# Reshaping a nanobody against a DUF3630 domain-containing protein

The target is a DUF3630 domain-containing protein from Gammaproteobacteria: MSTNSYSFKINSTVAKAHKQLNIESINPNIDWDSFLSFSQWLIDIIDGHFISHDLGADLHRVSFEFEETRLVLTFEENSDSVWIELDNNADIDVLTFICQLLKSYE

The starting nanobody, numbered sequentially along its chain, is: EVQLVESGGGLVQAGGSLRLSCAASGSISTDNYMGWYRQAPGKQRVVVASISTDGNAHYSNSVKGRFTISRDNAKNTVYLQMNSLKPEDTAVYYCWLLLDDYRGYWGQGTQVTVSS

This is the structural model for those sequences.
């Protein structure tokens, strides 16, 4: 909390219907190399637990856990898109709660 | 139009309990989320707890185990039972409602003060 390194906006219109939560207008800007640091910061402010990260061709994925639910935070390099999604067919209400939690830090 | 009516705030000694209530009225979708945010002096407003119409509840880590959220769907009313209260729980508590088209609404807030 006392070391808020980033600002962002949450696009929550799709959370329930599309099972993902978009994170937009991240400032300072992030890229492929800085996404991991952003992810660790974001997971920490919501009291989540970092698990691992995976580097694909165009996708950088960070796996984390919140309230025993596995989630994935993804950066797509071609569009600079960032989003959170459920890792499996898990509790959609967790994603809605995370949305409200993150909106508290906008 | 939606209205949220909160009640139950007040002054309590540390270790005590309070129960907040919030009734929603108006054009309310069958599926929705209700919950509570709080704002402590000099701090930003943060989520405390939420509950879906299916009864799935989630809590911020700072209140987990001490607070219990529940709801009465027939009355569109959400409750927050706050036990083992600490001075750091002192805040204005806001009821919120999130409809199935993602429109959100806030109450006017109710003050909770926990003295040591």

All structures and binding effects here are inferred by computation, not observed.

## CDR2 and its neighbors

Would histidine 58 to phenylalanine, with tyrosine 102 to threonine, be a gain or a loss for binding? A predicted gain, so this design becomes the reference. In CDR2, Phe58 keeps histidine's packing against the target's Glu67, Asp93, Val94 and Phe97 but gives up a hydrogen bond to Asp91. In CDR3, Thr102 drops tyrosine's contacts with target Thr13, Lys16 and Ala17. A nonpolar ring plausibly suits Val94 and Phe97, though either substitution could be responsible.

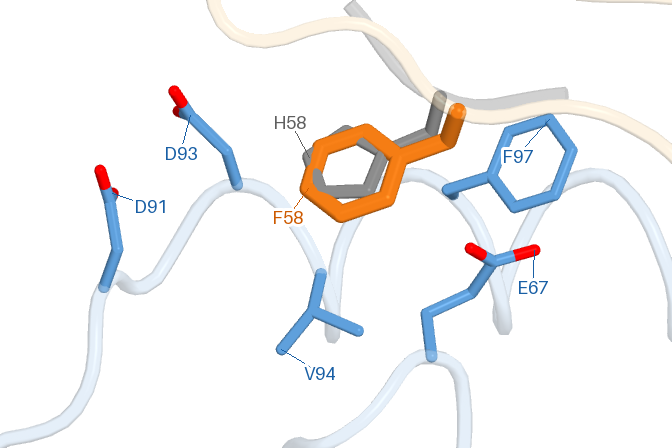
Histidine 58 (gray) to phenylalanine (orange), with target Glu67, Asp91, Asp93, Val94 and Phe97 in blue. Only one of the repeated predictions is pictured each time, with dashes for its possible hydrogen bonds; the text follows the consensus of the predictions, so the two can differ.

Gain, loss or no change from tyrosine 59 to lysine? Loss, as predicted, with no reliable binding pose. The binder's Tyr59 only grazes target Glu67 and Phe97, so its contacts do little to explain this.

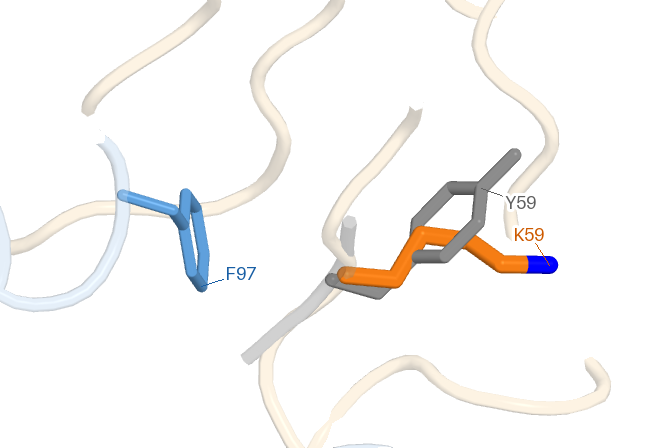
Tyrosine 59 to lysine, overlaid on the earlier pose near target Phe97.

Is the variant with tyrosine 33 to histidine and phenylalanine 58 to serine worse at binding than the reference? Yes, it is predicted to be far worse, and its placement is uncertain. In CDR1, Tyr33 packs against and hydrogen-bonds to target Asp93 and Thr96, while Phe58 covers Val94 and Phe97. Shrinking both may remove too much contact surface, but their effects cannot be separated.

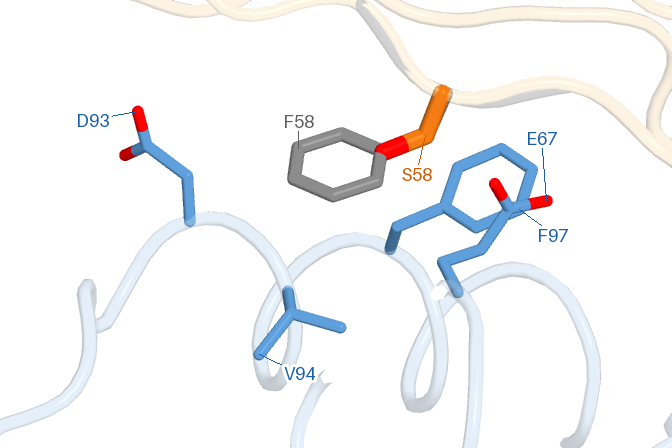
Phenylalanine 58 to serine, overlaid on the earlier pose by target Glu67, Asp93, Val94 and Phe97.

Does phenylalanine 58 to asparagine, with aspartate 101 to asparagine, make a better, worse or equivalent binder? A roughly equivalent one is predicted, and the reference stays. Asn58 still touches target Val94 and Phe97, though no longer Glu67 or Asp93, and CDR3's Asn101 rests on target Lys16 as the aspartate does. At target Glu67, a backbone hydrogen bond from binder Tyr59 replaces a salt bridge from binder Lys64. In this pairing, at least, position 58 can do without a ring.

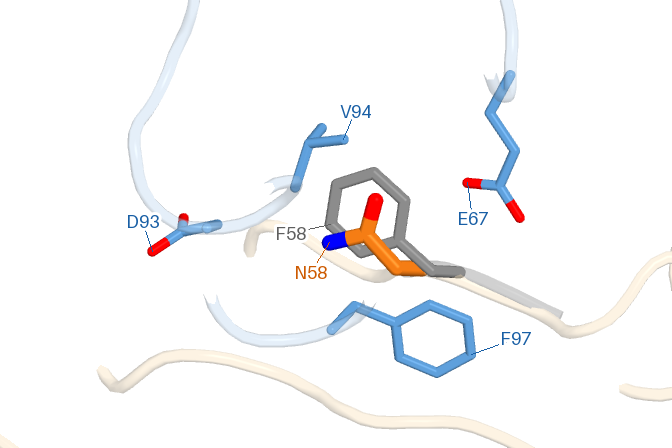
Phenylalanine 58 to asparagine, with target Glu67, Asp93, Val94 and Phe97.

## The loops along the target's Asp93 helix

Would tyrosine 33 to lysine be a gain or a loss? A large predicted loss, leaving no dependable pose. Lysine could in principle pair with target Asp93, but a flexible, charged chain may be a poor replacement for the ring lying against Asp93 and Thr96.

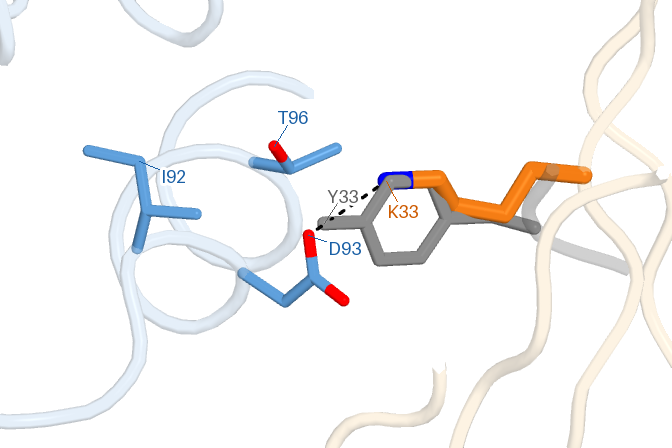
Tyrosine 33 to lysine, with target Ile92, Asp93 and Thr96.

Gain, loss or no change from tyrosine 33 to glycine? Loss, and the modelled drop is large, again without a settled pose. Glycine has no side chain to pack or hydrogen-bond against target Asp93 and Thr96, which probably leaves this part of the helix uncovered.

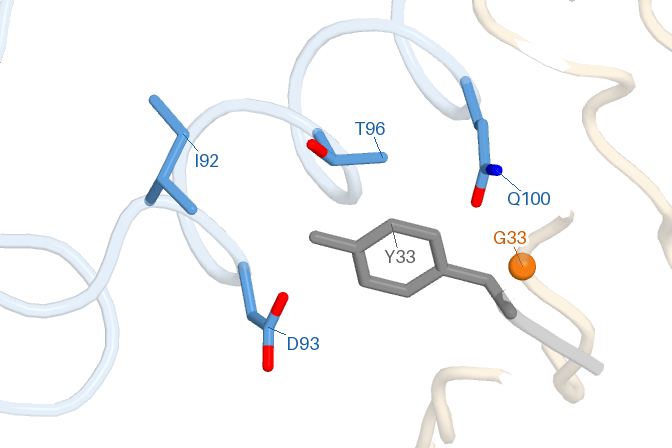
Tyrosine 33 to glycine, with target Ile92, Asp93, Thr96 and Gln100.

Is the serine 50 to tryptophan variant worse at binding than the reference? Yes, it is computed to be worse, and it cannot be placed with confidence. Ser50 in CDR2 already sits against target Phe97, so there may be no room for a bulky double ring.

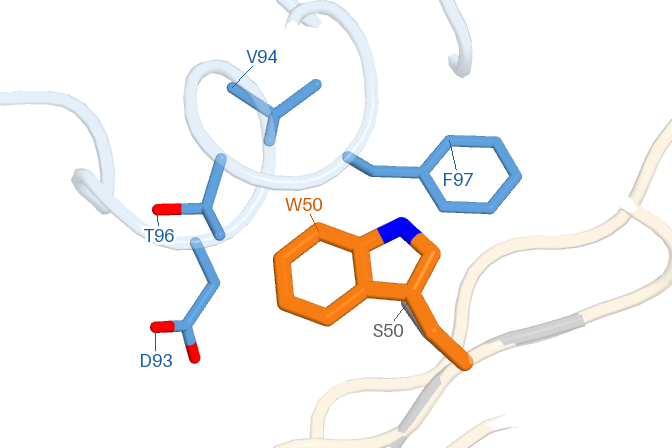
Serine 50 to tryptophan, overlaid on the earlier pose by target Asp93, Val94, Thr96 and Phe97.

How does aspartate 101 to arginine rate: better, worse or equivalent? Far worse in predicted binding, with no trustworthy pose. The binder's Asp101 lies against target Lys16, and a long, positively charged side chain could crowd or repel that lysine.

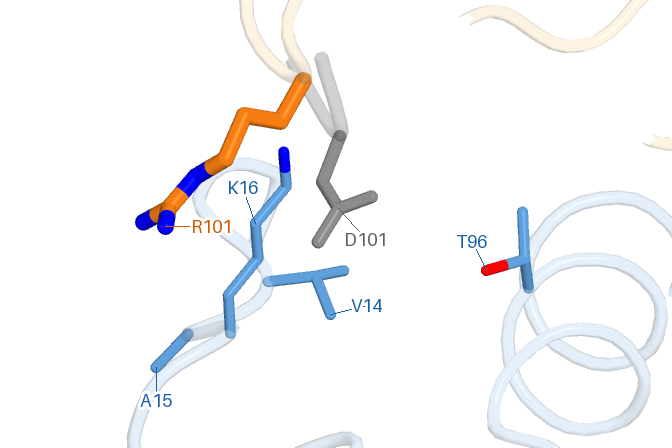
Aspartate 101 to arginine, overlaid on the earlier pose by target Val14, Ala15, Lys16 and Thr96.

Would serine 52 to histidine, with tyrosine 59 to proline, be a gain or a loss? A large loss is predicted, and the pose is unresolved. Histidine may not fit where the small Ser52 hydrogen-bonds to target Asp93. Tyr59 has little target contact to lose, but proline could distort the binder's backbone. Either might be to blame.

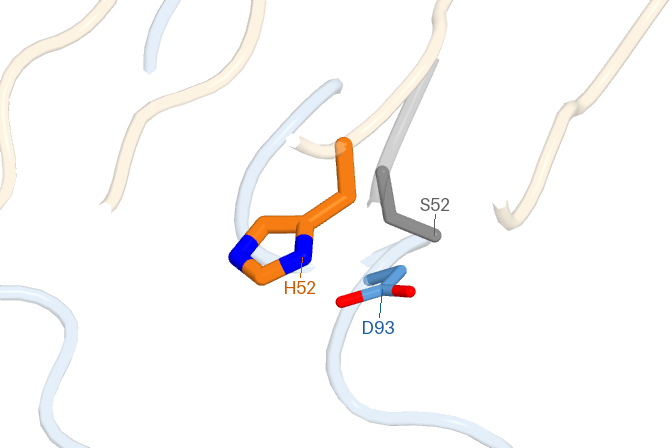
Serine 52 to histidine, with target Asp93.

Gain, loss or no change from asparagine 56 to arginine? Gain, by prediction, and Arg56 joins the reference. This CDR2 residue trades hydrogen bonds to target Asp91 and Asp93 for a salt bridge with Asp91. Binder Ser50 gains a hydrogen bond to target Gln100, while binder Tyr33, Tyr37 and Ser52 lose theirs to Thr96, Gln100 and Asp93, respectively. A positive charge at this acidic patch apparently outweighs those losses.

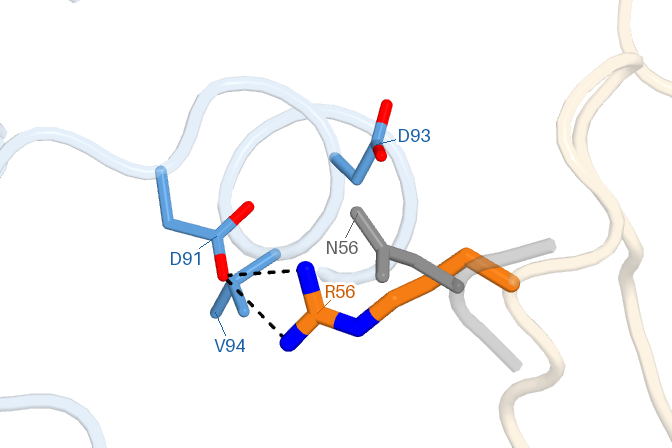
Asparagine 56 to arginine, with target Asp91, Asp93 and Val94.

Is the tyrosine 33 to methionine variant worse at binding than the reference? No, it is predicted to be better, and Met33 is carried forward. Methionine cannot keep tyrosine's hydrogen bond to target Asp93, yet it still packs against Asp93 and Thr96. Elsewhere, binder Tyr37 and Gln44 settle against target Gln100 and Ser104, and Arg56 hydrogen-bonds to target Thr69. Together with the lysine and glycine results, this suggests that uncharged bulk matters more here than a hydroxyl.

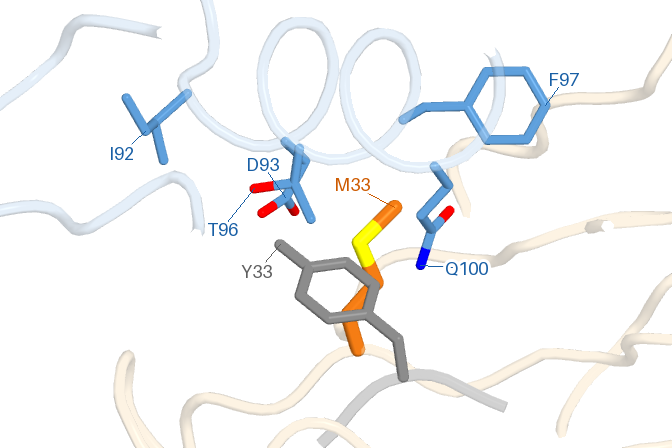
Tyrosine 33 to methionine, with target Ile92, Asp93, Thr96, Phe97 and Gln100.

## CDR3 and the target's acidic patch

Does aspartate 101 to histidine, with glycine 104 to glutamate, make a better, worse or equivalent binder? A better one is predicted, and both substitutions enter the reference. Where Asp101 by now only brushes target Val14 and Lys16, His101 packs against His18 and Ile92. Glu104 skims target Val14, whereas glycine has no lasting contact, and binder Lys64 gains a salt bridge to target Asp47. The histidine's packing is an appealing explanation, but this step does not isolate it.

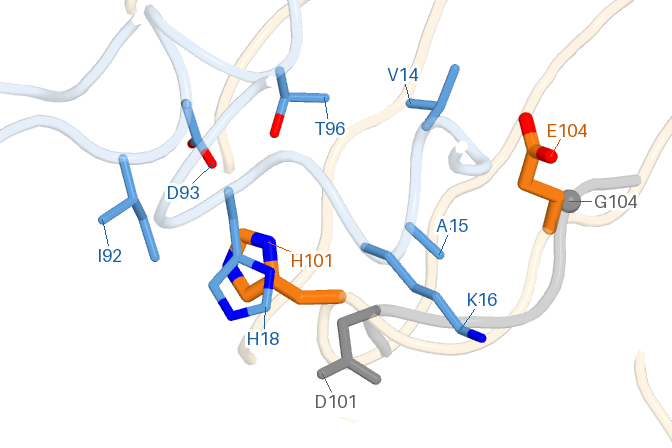
Aspartate 101 to histidine and glycine 104 to glutamate, with target residues including Val14, Lys16, His18 and Ile92.

Would serine 52 to aspartate be a gain or a loss? A predicted loss. In the current reference, Ser52 again hydrogen-bonds to target Asp93. Aspartate still touches that residue but replaces the bond with a negative charge close to both Asp91 and Asp93, making repulsion the likely cause.

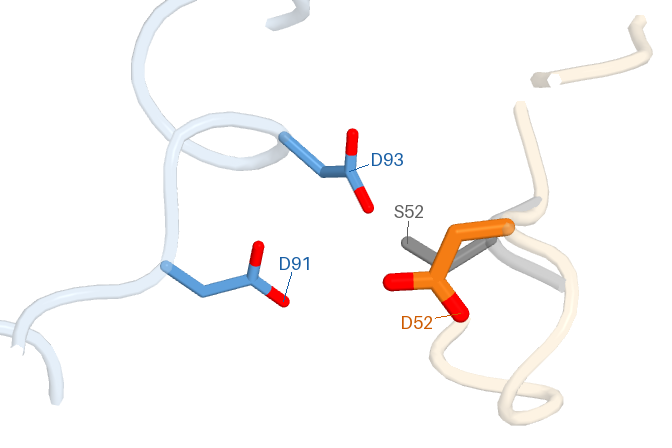
Serine 52 to aspartate, with target Asp91 and Asp93.

Gain, loss or no change from glutamate 104 to phenylalanine? Loss, and a large one in the prediction. The binder's Glu104 has only a faint contact with target Val14, whereas the new ring packs on Gln100. Binder Tyr37 loses its hold on that glutamine, Gln44 loses its hydrogen bond to the backbone of target Ser104, and binder Asp54 ends up near target Asp91. The new contact seems to come at the expense of established ones.

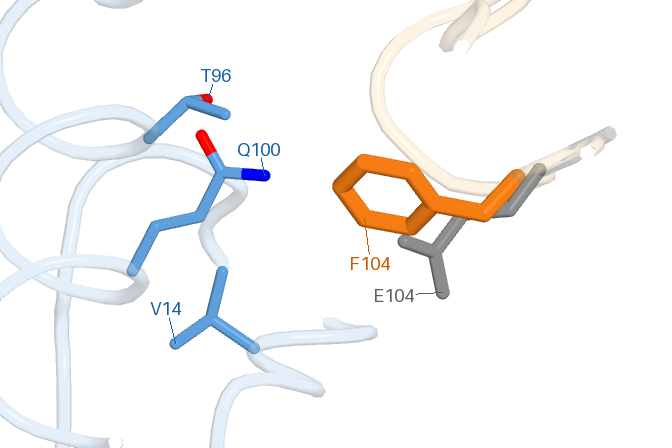
Glutamate 104 to phenylalanine, with target Val14, Thr96 and Gln100.

## Around the target's Phe97 and Gln100

Is the phenylalanine 58 to valine variant worse at binding than the reference? Yes, the prediction is worse. Val58 keeps target Phe97 but exchanges Asp93 and Val94 for Phe66 and Leu101, suggesting that the binder has shifted. Framework residues Tyr37, Gln44 and Val47 lose contacts, while binder Asp31 and Asp54 approach target Asp93 and Asp91. Asparagine kept touching Val94 earlier, so preserving that position on the helix may matter more than simply being hydrophobic.

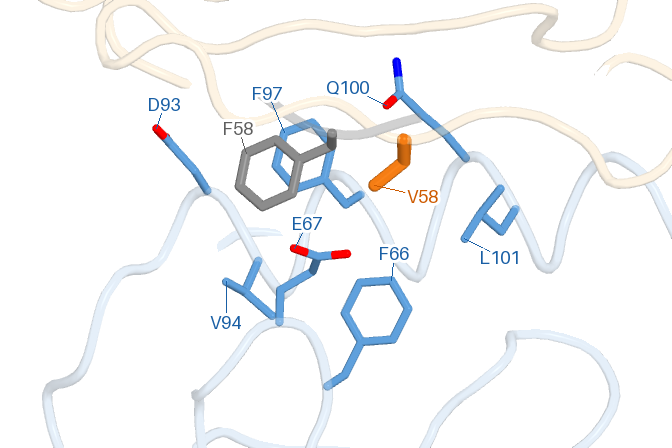
Phenylalanine 58 to valine, with target residues including Phe66, Val94, Phe97 and Leu101.

How does serine 50 to valine, with glutamate 104 to leucine, rate: better, worse or equivalent? Far worse in computed binding. Val50 keeps the packing against target Phe97 but lacks the hydroxyl that bonds to Gln100, and Leu104 finds no stable partner on the target. Binder Asp54 also comes near the like charges of target Asp91 and Asp93. This step alone cannot divide the blame.

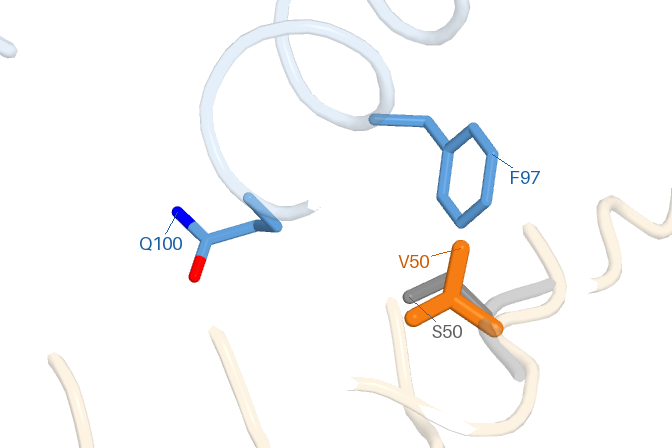
Serine 50 to valine, with target Phe97 and Gln100.

Would tyrosine 59 to glutamate, with leucine 98 to threonine, be a gain or a loss? A modelled loss. Position 59 stays at the fringe, with glutamate just reaching target Glu67 and Phe97, while CDR3's Thr98 gives up leucine's packing on target Ala15. Binder His101 gains hydrogen bonds to target Asp93 and Thr96, but Lys64 loses its salt bridge to Asp47. Reduced nonpolar packing could contribute, as could a negative charge near Glu67.

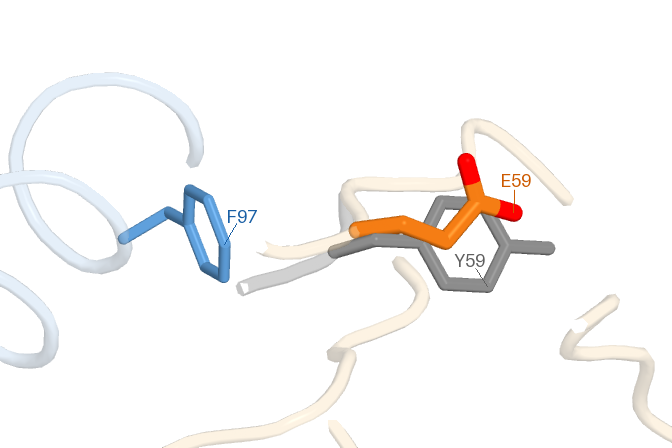
Tyrosine 59 to glutamate, with target Phe97.

## CDR1 and CDR3 along the helix

Gain, loss or no change from methionine 33 to lysine, with histidine 101 to methionine? Loss, according to the prediction. Lys33 keeps the packing on target Asp93 and Thr96 and even adds a salt bridge to Asp93. Met101, however, leaves target His18 and Ile92 and only brushes Lys16 and Thr96, and binder Tyr37 stops packing on Gln100. Either substitution could be costly, and the salt bridge does not rescue the pair.

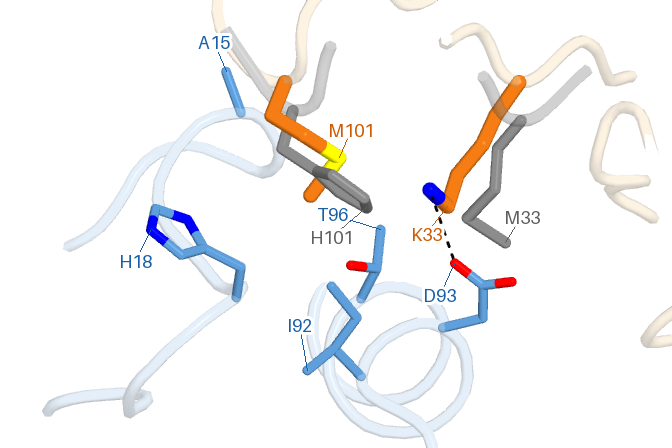
Histidine 101 to methionine and methionine 33 to lysine, with target Ala15, His18, Ile92, Asp93 and Thr96.

Is the variant with only glutamate 104 to leucine worse at binding than the reference? Yes, it is predicted to be far worse. Binder position 104 swaps a marginal contact with target Val14 for another with Gln100, while Ser50 loses its hydrogen bond to Gln100 and Lys64 its salt bridge to Asp47. The position's own contacts hardly explain so large an effect, which is probably indirect. Leucine alone could account for the earlier paired loss, leaving Val50's effect unknown.

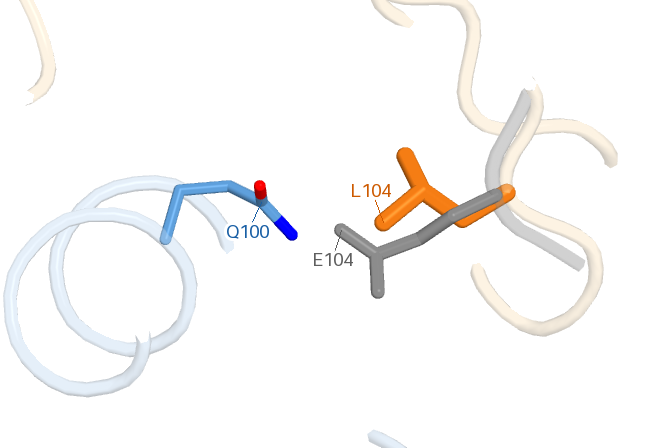
Glutamate 104 to leucine near target Gln100, with the earlier binder overlaid on the new pose.

## What this target wants from a binder

The best design carries Met33, Arg56, Phe58, His101, Thr102 and Glu104. It is predicted to bind far better than the starting nanobody, with a confidently modelled interface.

Its sequence is: EVQLVESGGGLVQAGGSLRLSCAASGSISTDNMMGWYRQAPGKQRVVVASISTDGRAFYSNSVKGRFTISRDNAKNTVYLQMNSLKPEDTAVYYCWLLLDHTREYWGQGTQVTVSS

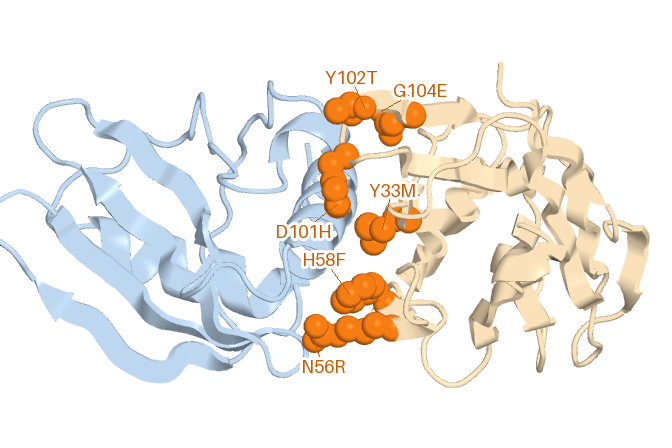
The final complex, with the target pale blue, the binder pale orange and the substituted side chains as orange spheres.

The predictions favor a binder that covers the target helix from Ile92 to Ser104. That means uncharged bulk at binder position 33, with methionine preferred against Asp93 and Thr96, and a residue at 58 that holds Val94 and Phe97, as phenylalanine does. Small hydroxyl side chains suit binder positions 50 and 52, which hydrogen-bond to target Gln100 and Asp93. Binder Tyr37 and Trp96 also meet Gln100, Val47 lies on target Phe97, Gln100 and Leu101, and Gln44 and Val46 engage target Ser104.

Around the helix, the predictions favor positive charges facing acidic residues: binder Arg56 at target Asp91, and Lys64 at Asp47 and Glu67. In CDR3, the preferred design rests Leu98 on target Ala15 and His101 on His18 and Ile92, though neither contribution is isolated.

They disfavor glycine or lysine at binder position 33, tryptophan at 50, a negative charge at 52, valine at 58 and arginine at 101. Even lightly contacting positions deserve care: the predictions favor keeping binder Tyr59, and keeping Glu104 over a hydrophobic leucine or phenylalanine.